Changing an antibody Fv against a TonB C-terminal domain

The target is a TonB C-terminal domain-containing protein from Betaproteobacteria.

Target sequence: MVCPTQVKPELPRRALQEGTSGVVRAQARISGGVVKEVTILSGPRVFHAAVRSAMLQYKCVSGADDVIAVQEFEFKIE

Starting Fv, with its heavy chain (HC) and light chain (LC) each numbered sequentially: VH: EVQLQQSGAELVKPGASVKLSCTSSGFPFTFDFIQWVKQRPEEGLEWIGRINPDYGSTKYDPKFQGKATITVDTSSNTAYLQLNSLTSEDTALYYCTRTNGFFTFAYYYWGQGTLVTVSA VL: DIQMTQSPASLSASVGETVTITCRASGNIGGLLSWFQQKQGKSPQLLVYSASYLADGVPSRFSGSGSGTQYSLKINSLQPEDFGTYYCQHSLNFPTTFGGGTKLEIK

Backbone model:
């Protein structure tokens, strides 16, 4: 497990109120076991802050070089 | 440590259906996609599809739409692959594989494979 | 959908030699490419992710390179245990398609 500690993004209140679902694809730059930068590649803007906030809290395995990783986050309103 | 344990080999007749299972241990399915891969000796590896265990949502390669159905039981950390209307072209080794939450680390964990043999 | 073209389909080399396997994507995959090794009768194992990063426990004689649509796996100083089939796979989007494989035979 490259990032043994991951944080689930909170479902934004605006998305709940509007009934908005969607998929966000985000890229993380990981350096020294810490997510240093998050880039949103696609997906509804209402989720971007939640995804960015969650990924920045990840704890990852430390390596010699920066690692670029892409993750997909699915938000579904039940 | 994450381990994926798959169900045993299947010998089935053309036209039948089969349901394969894949049980994960070590870590819950959270943030992971469970994916299925087909391997025939002459054709290499083929991606079948994946399921998001949080929502049961699926994506399939168009070649497997209608052929394959992927489901999950999160209470038992088990994913399933159902194959319908079996023909000799479905004779293959089927792997489940689990991502590490990241596409760049996709297929980090693999099951041992389940052989499906379709024979009259 | 992105198609992966892998070459050569088979390769024969001696212990101690250096070999290179290539994959070409039908569109730019931005370095989102993995390499797998599959030994006879075993499940595939991840060797390289993000084009150039070695997975845990992979010997340093393996290296990946490339960008855009062109990618390579290089194996320096071949060892007997390197015999098997090698696959590339992109991870840009679904379907995450595989290359056709390269069977490496050690003489």
């Amino acid at each position: 497990m490259v990032c043994p500690t991951q944080v689930k993004p909170e479902l934004p209140r605006r998305a709940l109120q509007e009934g908005t679902s969607g998929v966000v694809r985000a890229q993380a730059r990981i350096s020294g076991g810490v997510v240093k930068e998050v880039t949103i590649l696609s997906g509804p803007r209402v989720f971007h802050a939640a995804v960015r906030s969650a990924m920045l809290q990840y704890k990852c395995v430390s390596g010699a070089d920066d690692v670029i990783a892409v993750q997909e986050f699915e938000f579904k309103i039940e | 440590e994450v381990q994926l344990q798959q169900s045993g080999a299947e010998l089935v007749k053309p036209g039948a259906s089969v349901k394969l299972s894949c049980t994960s241990s070590g870590f819950p399915f959270t943030f992971d996609f469970i994916q299925w891969v087909k391997q025939r000796p002459e054709e290499g590896l083929e991606w079948i599809g994946r399921i998001n265990p949080d929502y049961g949502s699926t994506k399939y390669d168009p070649k497997f739409q209608g052929k394959a159905t992927i489901t999950v039981d999160t209470s038992s950390n088990t994913a399933y692959l159902q194959l319908n209307s079996l023909t000799s072209e479905d004779t293959a080794l089927y792997y489940c594989t689990r991502t590490n939450g990241f596409f760049t680390f996709a297929y980090y964990y693999w099951g041992q494979g389940t052989l499906v043999t379709v024979s009259a | 959908d992105i198609q992966m073209t892998q070459s050569p389909a088979s390769l024969s080399a001696s212990v101690g030699e250096t070999v290179t396997i290539t994959c070409r994507a039908s569109g730019n995959i931005g370095g989102l490419l993995s390499w797998f090794q599959q030994k006879q009768g075993k499940s595939p194992q991840l060797l390289v992710y993000s084009a150039s990063y070695l997975a845990d426990g992979v010997p340093s004689r393996f290296s990946g390179s490339g960008s855009g649509t062109q990618y390579s796996l290089k194996i320096n100083s071949l060892q007997p245990e390197d015999f098997g089939t090698y696959y590339c796979q992109h991870s840009l989007n679904f379907p995450t398609t595989f290359g056709g494989g390269t069977k490496l035979e050690i003489k």

However plausible they seem, all structures and binding effects here are computed, not measured.

HC Tyr107, in CDR-H3, has no steady contact with the target. Is changing tyrosine 107 to serine a predicted upgrade or downgrade? A large downgrade. The mutant cannot be placed reliably on the target, perhaps because the ring supports the loop's shape.

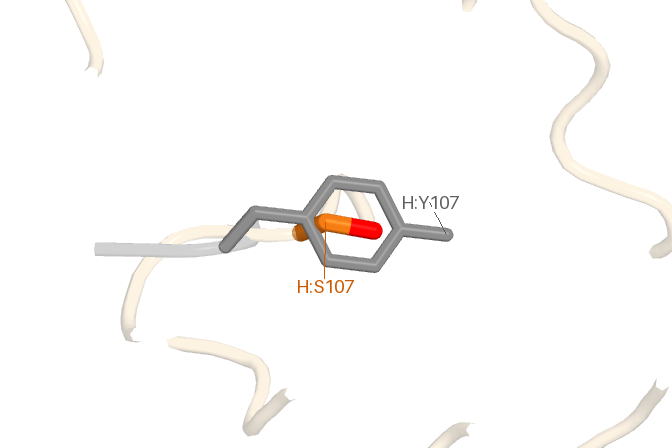
HC tyrosine 107 (gray) to serine (orange), with no target residue (blue in these views) near enough to draw. Only one of the repeated predictions is pictured each time, with dashes for its possible hydrogen bonds; only those that persist from model to model count as bonds in the text.

Its neighbor HC Tyr108 also lacks a steady contact. Would the Fv be expected to bind better or worse after changing tyrosine 108 to glycine? Worse. Again no convincing pose emerges; glycine may leave the base of the loop too loose.

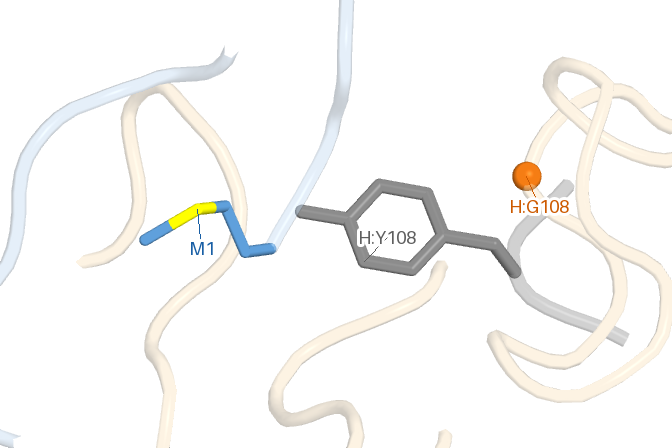
HC tyrosine 108 to glycine, with target Met1.

What is the expected effect of HC threonine 99 to glycine, at a CDR-H3 position with no lasting hold on the target? Enhanced binding, and this mutant becomes the incumbent, the design to build on. Gly99 makes no steady contact either, but HC Phe27 now rests against target Gln6 and HC Thr30 hydrogen-bonds to target Lys8. Losses include the salt bridge from HC Arg50 to target Glu72. Removing a branched side chain may let the loops settle differently.

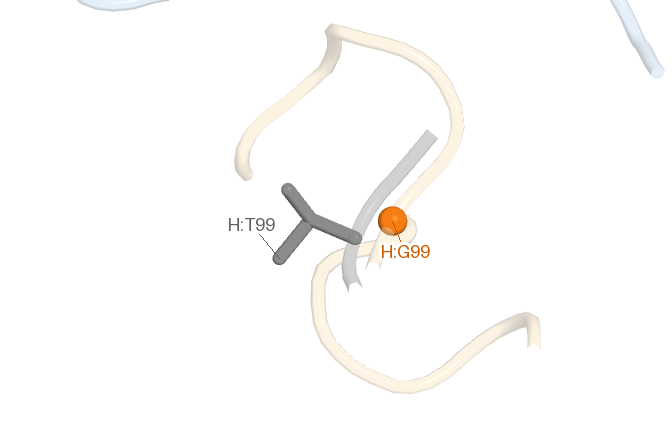
HC threonine 99 to glycine, with no target residue nearby.

In this incumbent, HC Tyr108 grazes target Met1. Is tyrosine 108 to glycine an upgrade or a downgrade here? A predicted downgrade. Gly108 loses that touch, and HC Thr104 loses its hydrogen bond to the backbone of target Val70, although LC Tyr53 meets target Val67. This again suggests that the ring braces CDR-H3.

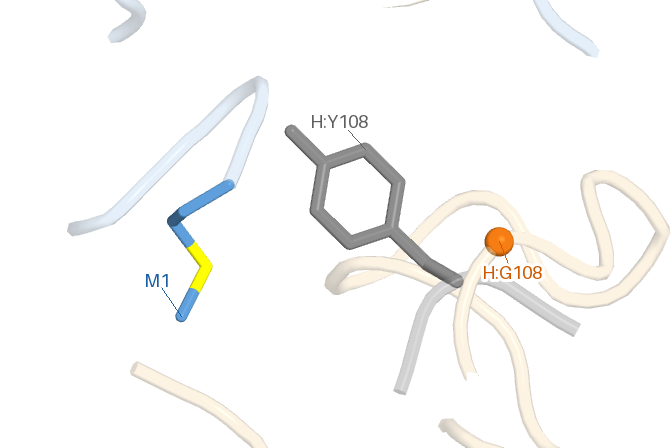
HC tyrosine 108 to glycine, beside target Met1.

HC Phe33, in CDR-H1, only brushes target Glu72. Should binding be better or worse after phenylalanine 33 to tyrosine? Better, by prediction, and the change is kept. Tyr33 lies against Glu72 and hydrogen-bonds to it, while HC Tyr55 gives up a bond to the backbone of target Glu74. The added hydroxyl probably helps by offering the carboxylate a donor while preserving the ring.

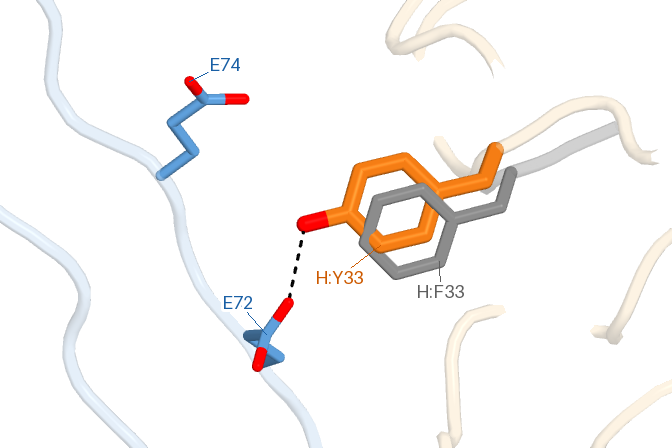
HC phenylalanine 33 to tyrosine, with target Glu72 and Glu74.

HC Phe105, in CDR-H3, sits against target Val2. What should we expect from phenylalanine 105 to tyrosine? Diminished predicted binding. Tyr105 keeps Val2 and adds target Ala69, so the contacts do not explain the loss.

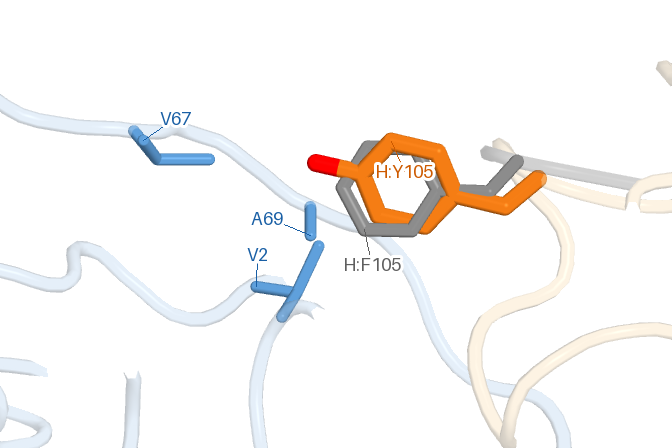
HC phenylalanine 105 to tyrosine, with target Val2, Val67 and Ala69.

Now take HC glycine 101 to lysine, LC alanine 55 to glutamate and LC asparagine 93 to aspartate together. The backbone of Gly101, in CDR-H3, hydrogen-bonds to target Gln71; Ala55, in CDR-L2, has no steady partner; Asn93, in CDR-L3, skims target Arg25. Upgrade or downgrade? A large predicted downgrade. The pose shifts, and Lys101 leans on Gln71 without the hydrogen bond. Glu55 just reaches target Met1, and Asp93 brings its negative charge near target Glu72. Crowding or repulsion could contribute, but this mutant cannot separate them.

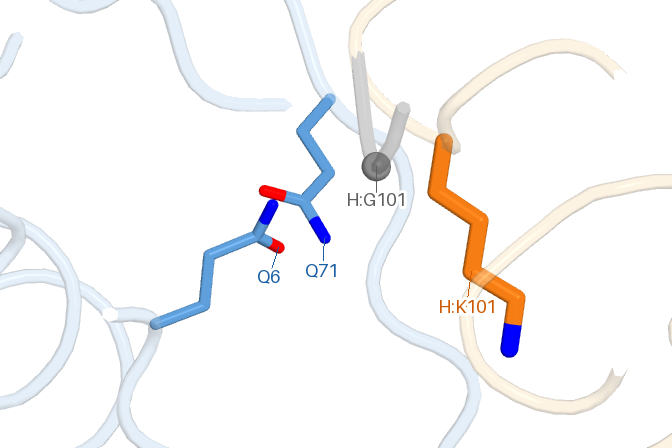
HC glycine 101 to lysine, with target Gln6 and Gln71.

HC Pro28, in CDR-H1, has no steady target partner. Would binding be better or worse after proline 28 to threonine? It is predicted to be far worse. Thr28 finds no partner either. HC Phe27 leaves target Met1 and Gln6, and HC Phe31 leaves Gln6, which HC Phe29 now meets. Proline's rigidity probably keeps the neighboring rings in position.

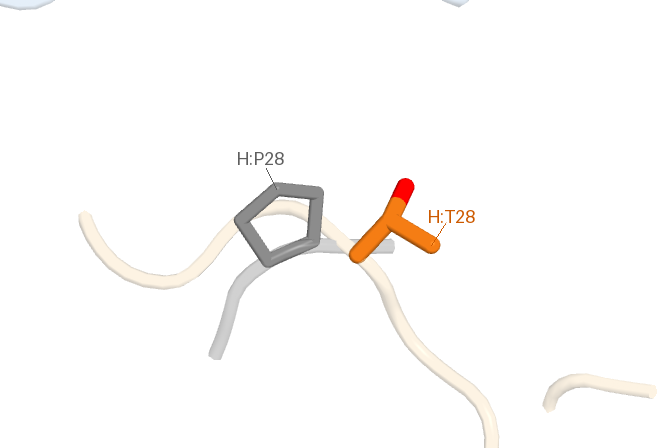
HC proline 28 to threonine, with no target residue in range.

What is the expected effect of HC glycine 101 to lysine alone, at the backbone link to target Gln71? Greatly diminished binding, with no reliable pose. This change is enough to do harm by itself, plausibly because so close a backbone approach leaves no room for a long side chain.

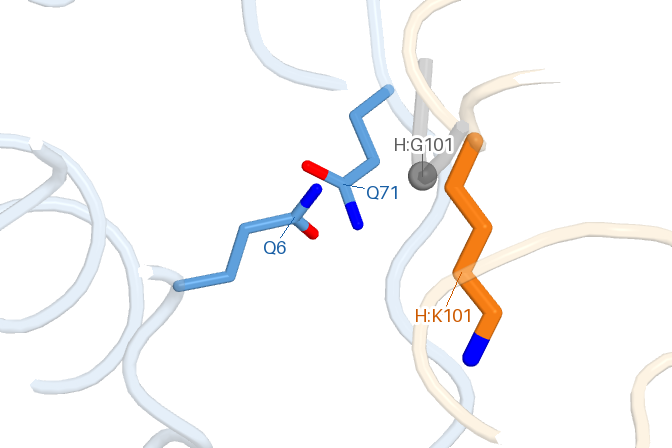
HC glycine 101 to lysine as a single change, with target Gln6 and Gln71.

HC Phe27, in CDR-H1, nestles against target Met1 and Gln6. Is phenylalanine 27 to tyrosine an upgrade or a downgrade? A large computed downgrade. There is no trustworthy pose to inspect, but the site may lack the space or the polar partner that a hydroxyl needs.

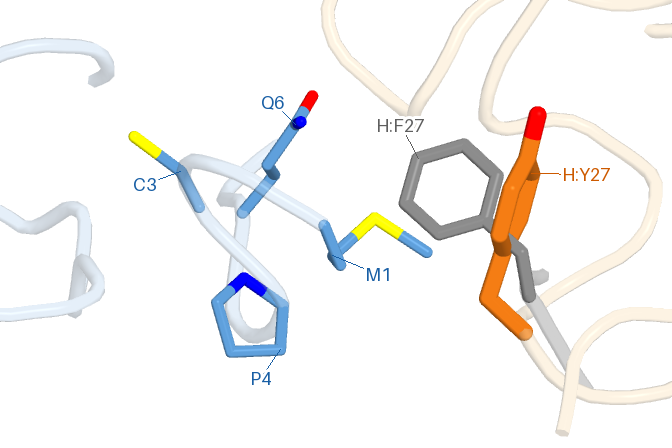
HC phenylalanine 27 to tyrosine, laid onto the earlier design's pose, with target Met1, Cys3, Pro4 and Gln6.

Consider HC phenylalanine 105 to tyrosine with LC asparagine 93 to aspartate and LC phenylalanine 94 to leucine. Phe105 rests on target Val2, while Asn93 and Phe94, in CDR-L3, lightly touch target Arg25 and Glu72 respectively. Better or worse? Better predicted binding, and all three changes enter the incumbent. Tyr105 only grazes Glu72, and neither new LC residue holds a contact. Elsewhere, HC Arg50 forms a salt bridge with target Glu74, HC Phe103 trades target Arg25 for Ala69 and Val70, and some other CDR-H3 packing is lost. The benefit may lie in this rearrangement. Tyr105 alone is unfavorable and the LC changes are not tested singly, so no one change earns the credit.

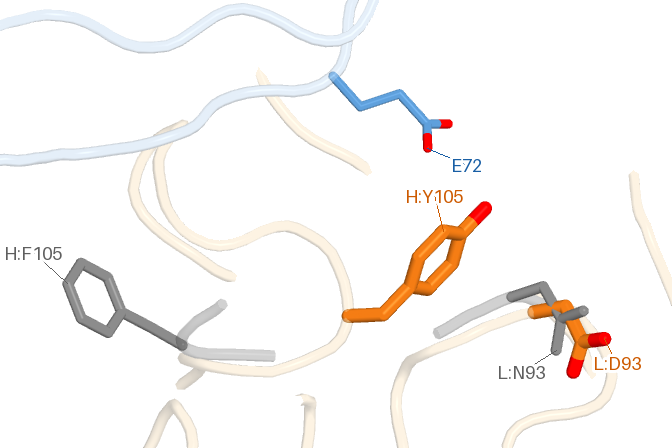
HC phenylalanine 105 to tyrosine and LC asparagine 93 to aspartate, with target Glu72 and the old binder laid onto the new pose.

LC Gly31, in CDR-L1, makes no lasting target contact. What effect is expected from glycine 31 to threonine? Weaker binding. Thr31 gains no partner. HC Phe102 leaves target Val2 for Ala28, Ile30 and Met55, while HC Phe31 loses target Val7 and HC Phe103 loses target Val70. The cost appears indirect, arising from how the HC loops sit.

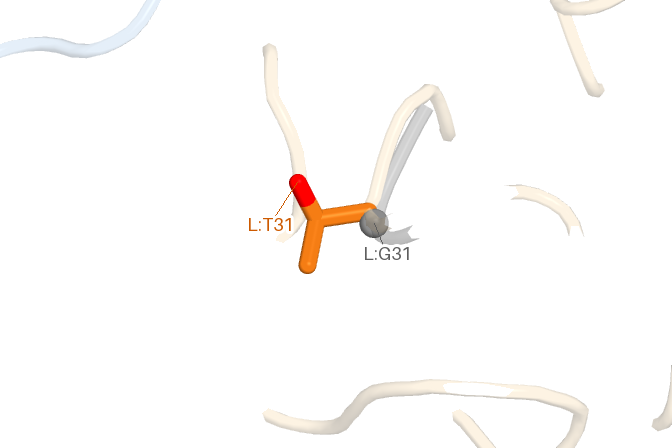
LC glycine 31 to threonine, with the old binder laid onto the new pose and no target residue nearby.

HC Pro28 still has no steady contact. Is proline 28 to threonine an upgrade or a downgrade in this incumbent? A large predicted downgrade. Thr28 stays unengaged and the pose shifts. HC Phe102 reaches target Ile30, but HC Phe27 loses target Met1 and Gln6, and HC Thr30 loses target Lys8. A loop-shaping role for proline fits both backgrounds.

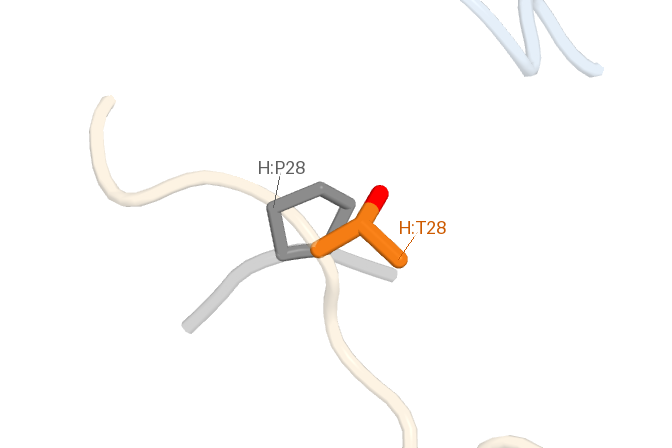
HC proline 28 to threonine, with no target residue close enough to show.

HC Gly101 likewise retains its backbone bond to target Gln71. Would this incumbent bind better or worse after glycine 101 to lysine? Far worse, by prediction. No dependable pose is found, consistent with the same lack of room.

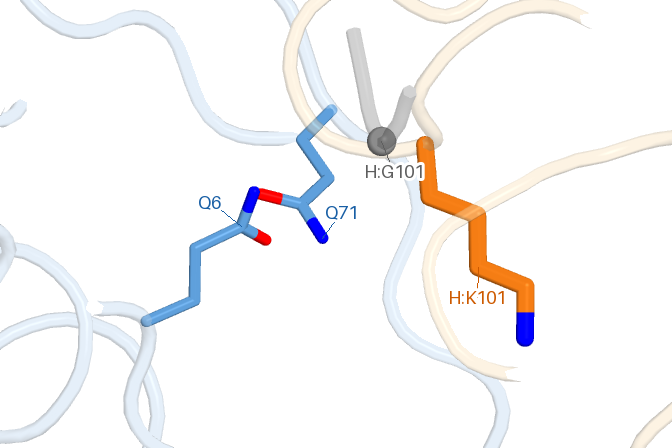
HC glycine 101 to lysine, beside target Gln6 and Gln71.

HC Asp54, in CDR-H2, lies against target Lys8 and forms a salt bridge with it. What is the expected effect of aspartate 54 to serine? Sharply diminished binding. Ser54 hydrogen-bonds to Lys8, but the charge pairing is gone, as is the bond from HC Thr30 to that lysine. New contacts with target Met1, Ile30 and Glu78 do not compensate, suggesting that the negative charge matters.

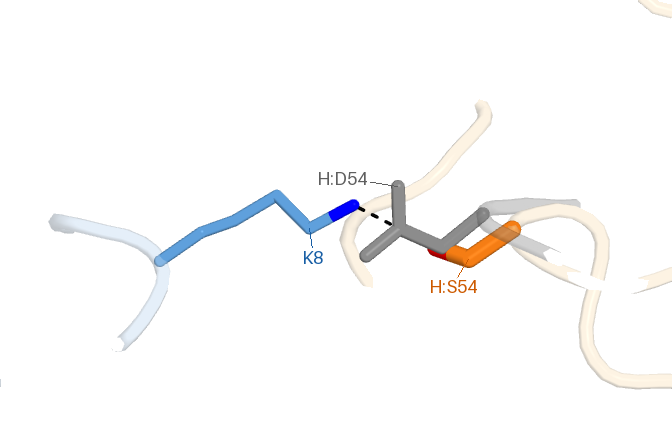
HC aspartate 54 to serine, with target Lys8.

Is HC aspartate 54 to tryptophan, replacing that same partner of target Lys8, an upgrade or a downgrade? A large modelled downgrade. Trp54 holds no contact and the pose moves. New contacts form with target Ile68, Val70 and Glu72, but HC Phe27 and Thr30 lose their partners. A small polar residue and a large aromatic one both fare badly, which points to the missing carboxylate.

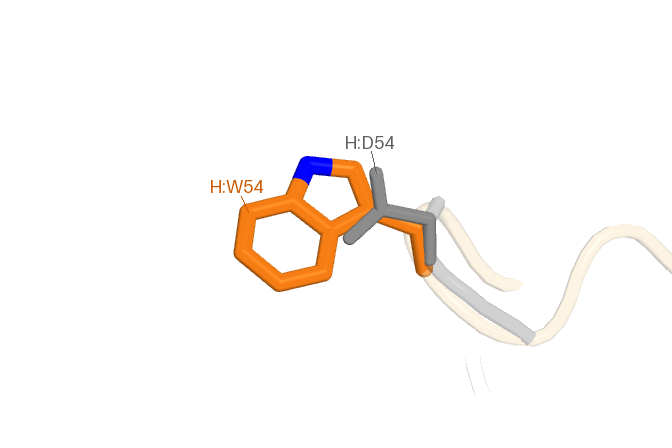
HC aspartate 54 to tryptophan, with the old binder laid onto the new pose and no target residue in range.

Suppose HC glycine 101 to lysine comes with HC alanine 106 to valine and LC glycine 30 to isoleucine. Gly101 bonds to target Gln71, while Ala106, in CDR-H3, and Gly30, in CDR-L1, have no steady partners. Better or worse? Predicted binding is far worse. In a shifted pose, Lys101 merely brushes target Val70 and Gln71, LC Ile30 skims target Gln27 and Ile68, and Val106 stays unengaged. HC Phe27 and Thr30 again lose their hold. Lysine is the likely culprit given its effect alone, though the other changes may contribute.

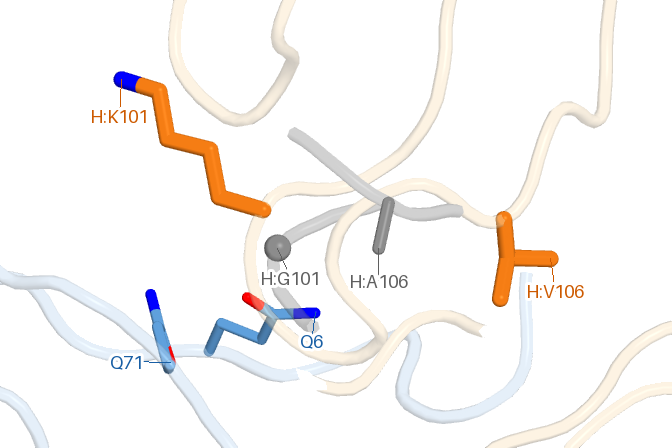
HC glycine 101 to lysine and HC alanine 106 to valine, with target Gln6 and Gln71.

The best design overall carries HC threonine 99 to glycine, phenylalanine 33 to tyrosine and phenylalanine 105 to tyrosine, plus LC asparagine 93 to aspartate and phenylalanine 94 to leucine. It is predicted to bind far better than the start, with a confidently modelled interface.

Its sequence: VH: EVQLQQSGAELVKPGASVKLSCTSSGFPFTFDYIQWVKQRPEEGLEWIGRINPDYGSTKYDPKFQGKATITVDTSSNTAYLQLNSLTSEDTALYYCTRGNGFFTYAYYYWGQGTLVTVSA VL: DIQMTQSPASLSASVGETVTITCRASGNIGGLLSWFQQKQGKSPQLLVYSASYLADGVPSRFSGSGSGTQYSLKINSLQPEDFGTYYCQHSLDLPTTFGGGTKLEIK

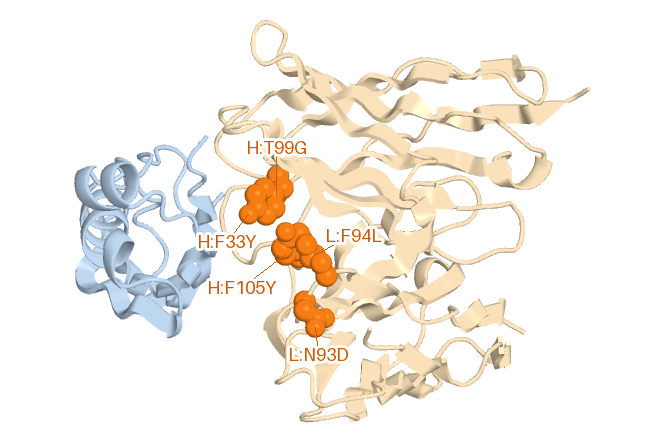
The whole final complex, with the target pale blue, the binder pale orange and the side chains that differ from the start as orange spheres.

So what does this target want? The predictions favor an interface carried by the HC. In CDR-H3, Gly101, Phe103 and Thr104 hydrogen-bond along the target strand from Val70 to Glu72, while the ring of Phe102 lies among target Val2, Cys3, Tyr58, Ala69 and Gln71. The HC Phe27 and Phe31 rings cover the target's N-terminal stretch. The target's charges are best met by complementary groups: HC Asp54 and Thr30 for Lys8, the HC Tyr33 hydroxyl for Glu72, and HC Arg50, Asn52 and Ser57 for Glu74.

Behind these contacts, the predictions favor HC Pro28, Gly99, Tyr107 and Tyr108 and LC Gly31, probably for loop shape, and they favor HC Tyr105 only alongside the CDR-L3 changes. They argue against putting lysine at HC 101, adding a hydroxyl at HC 27 or removing the negative charge at HC 54, and against assuming that a residue is free to change just because it does not touch the target.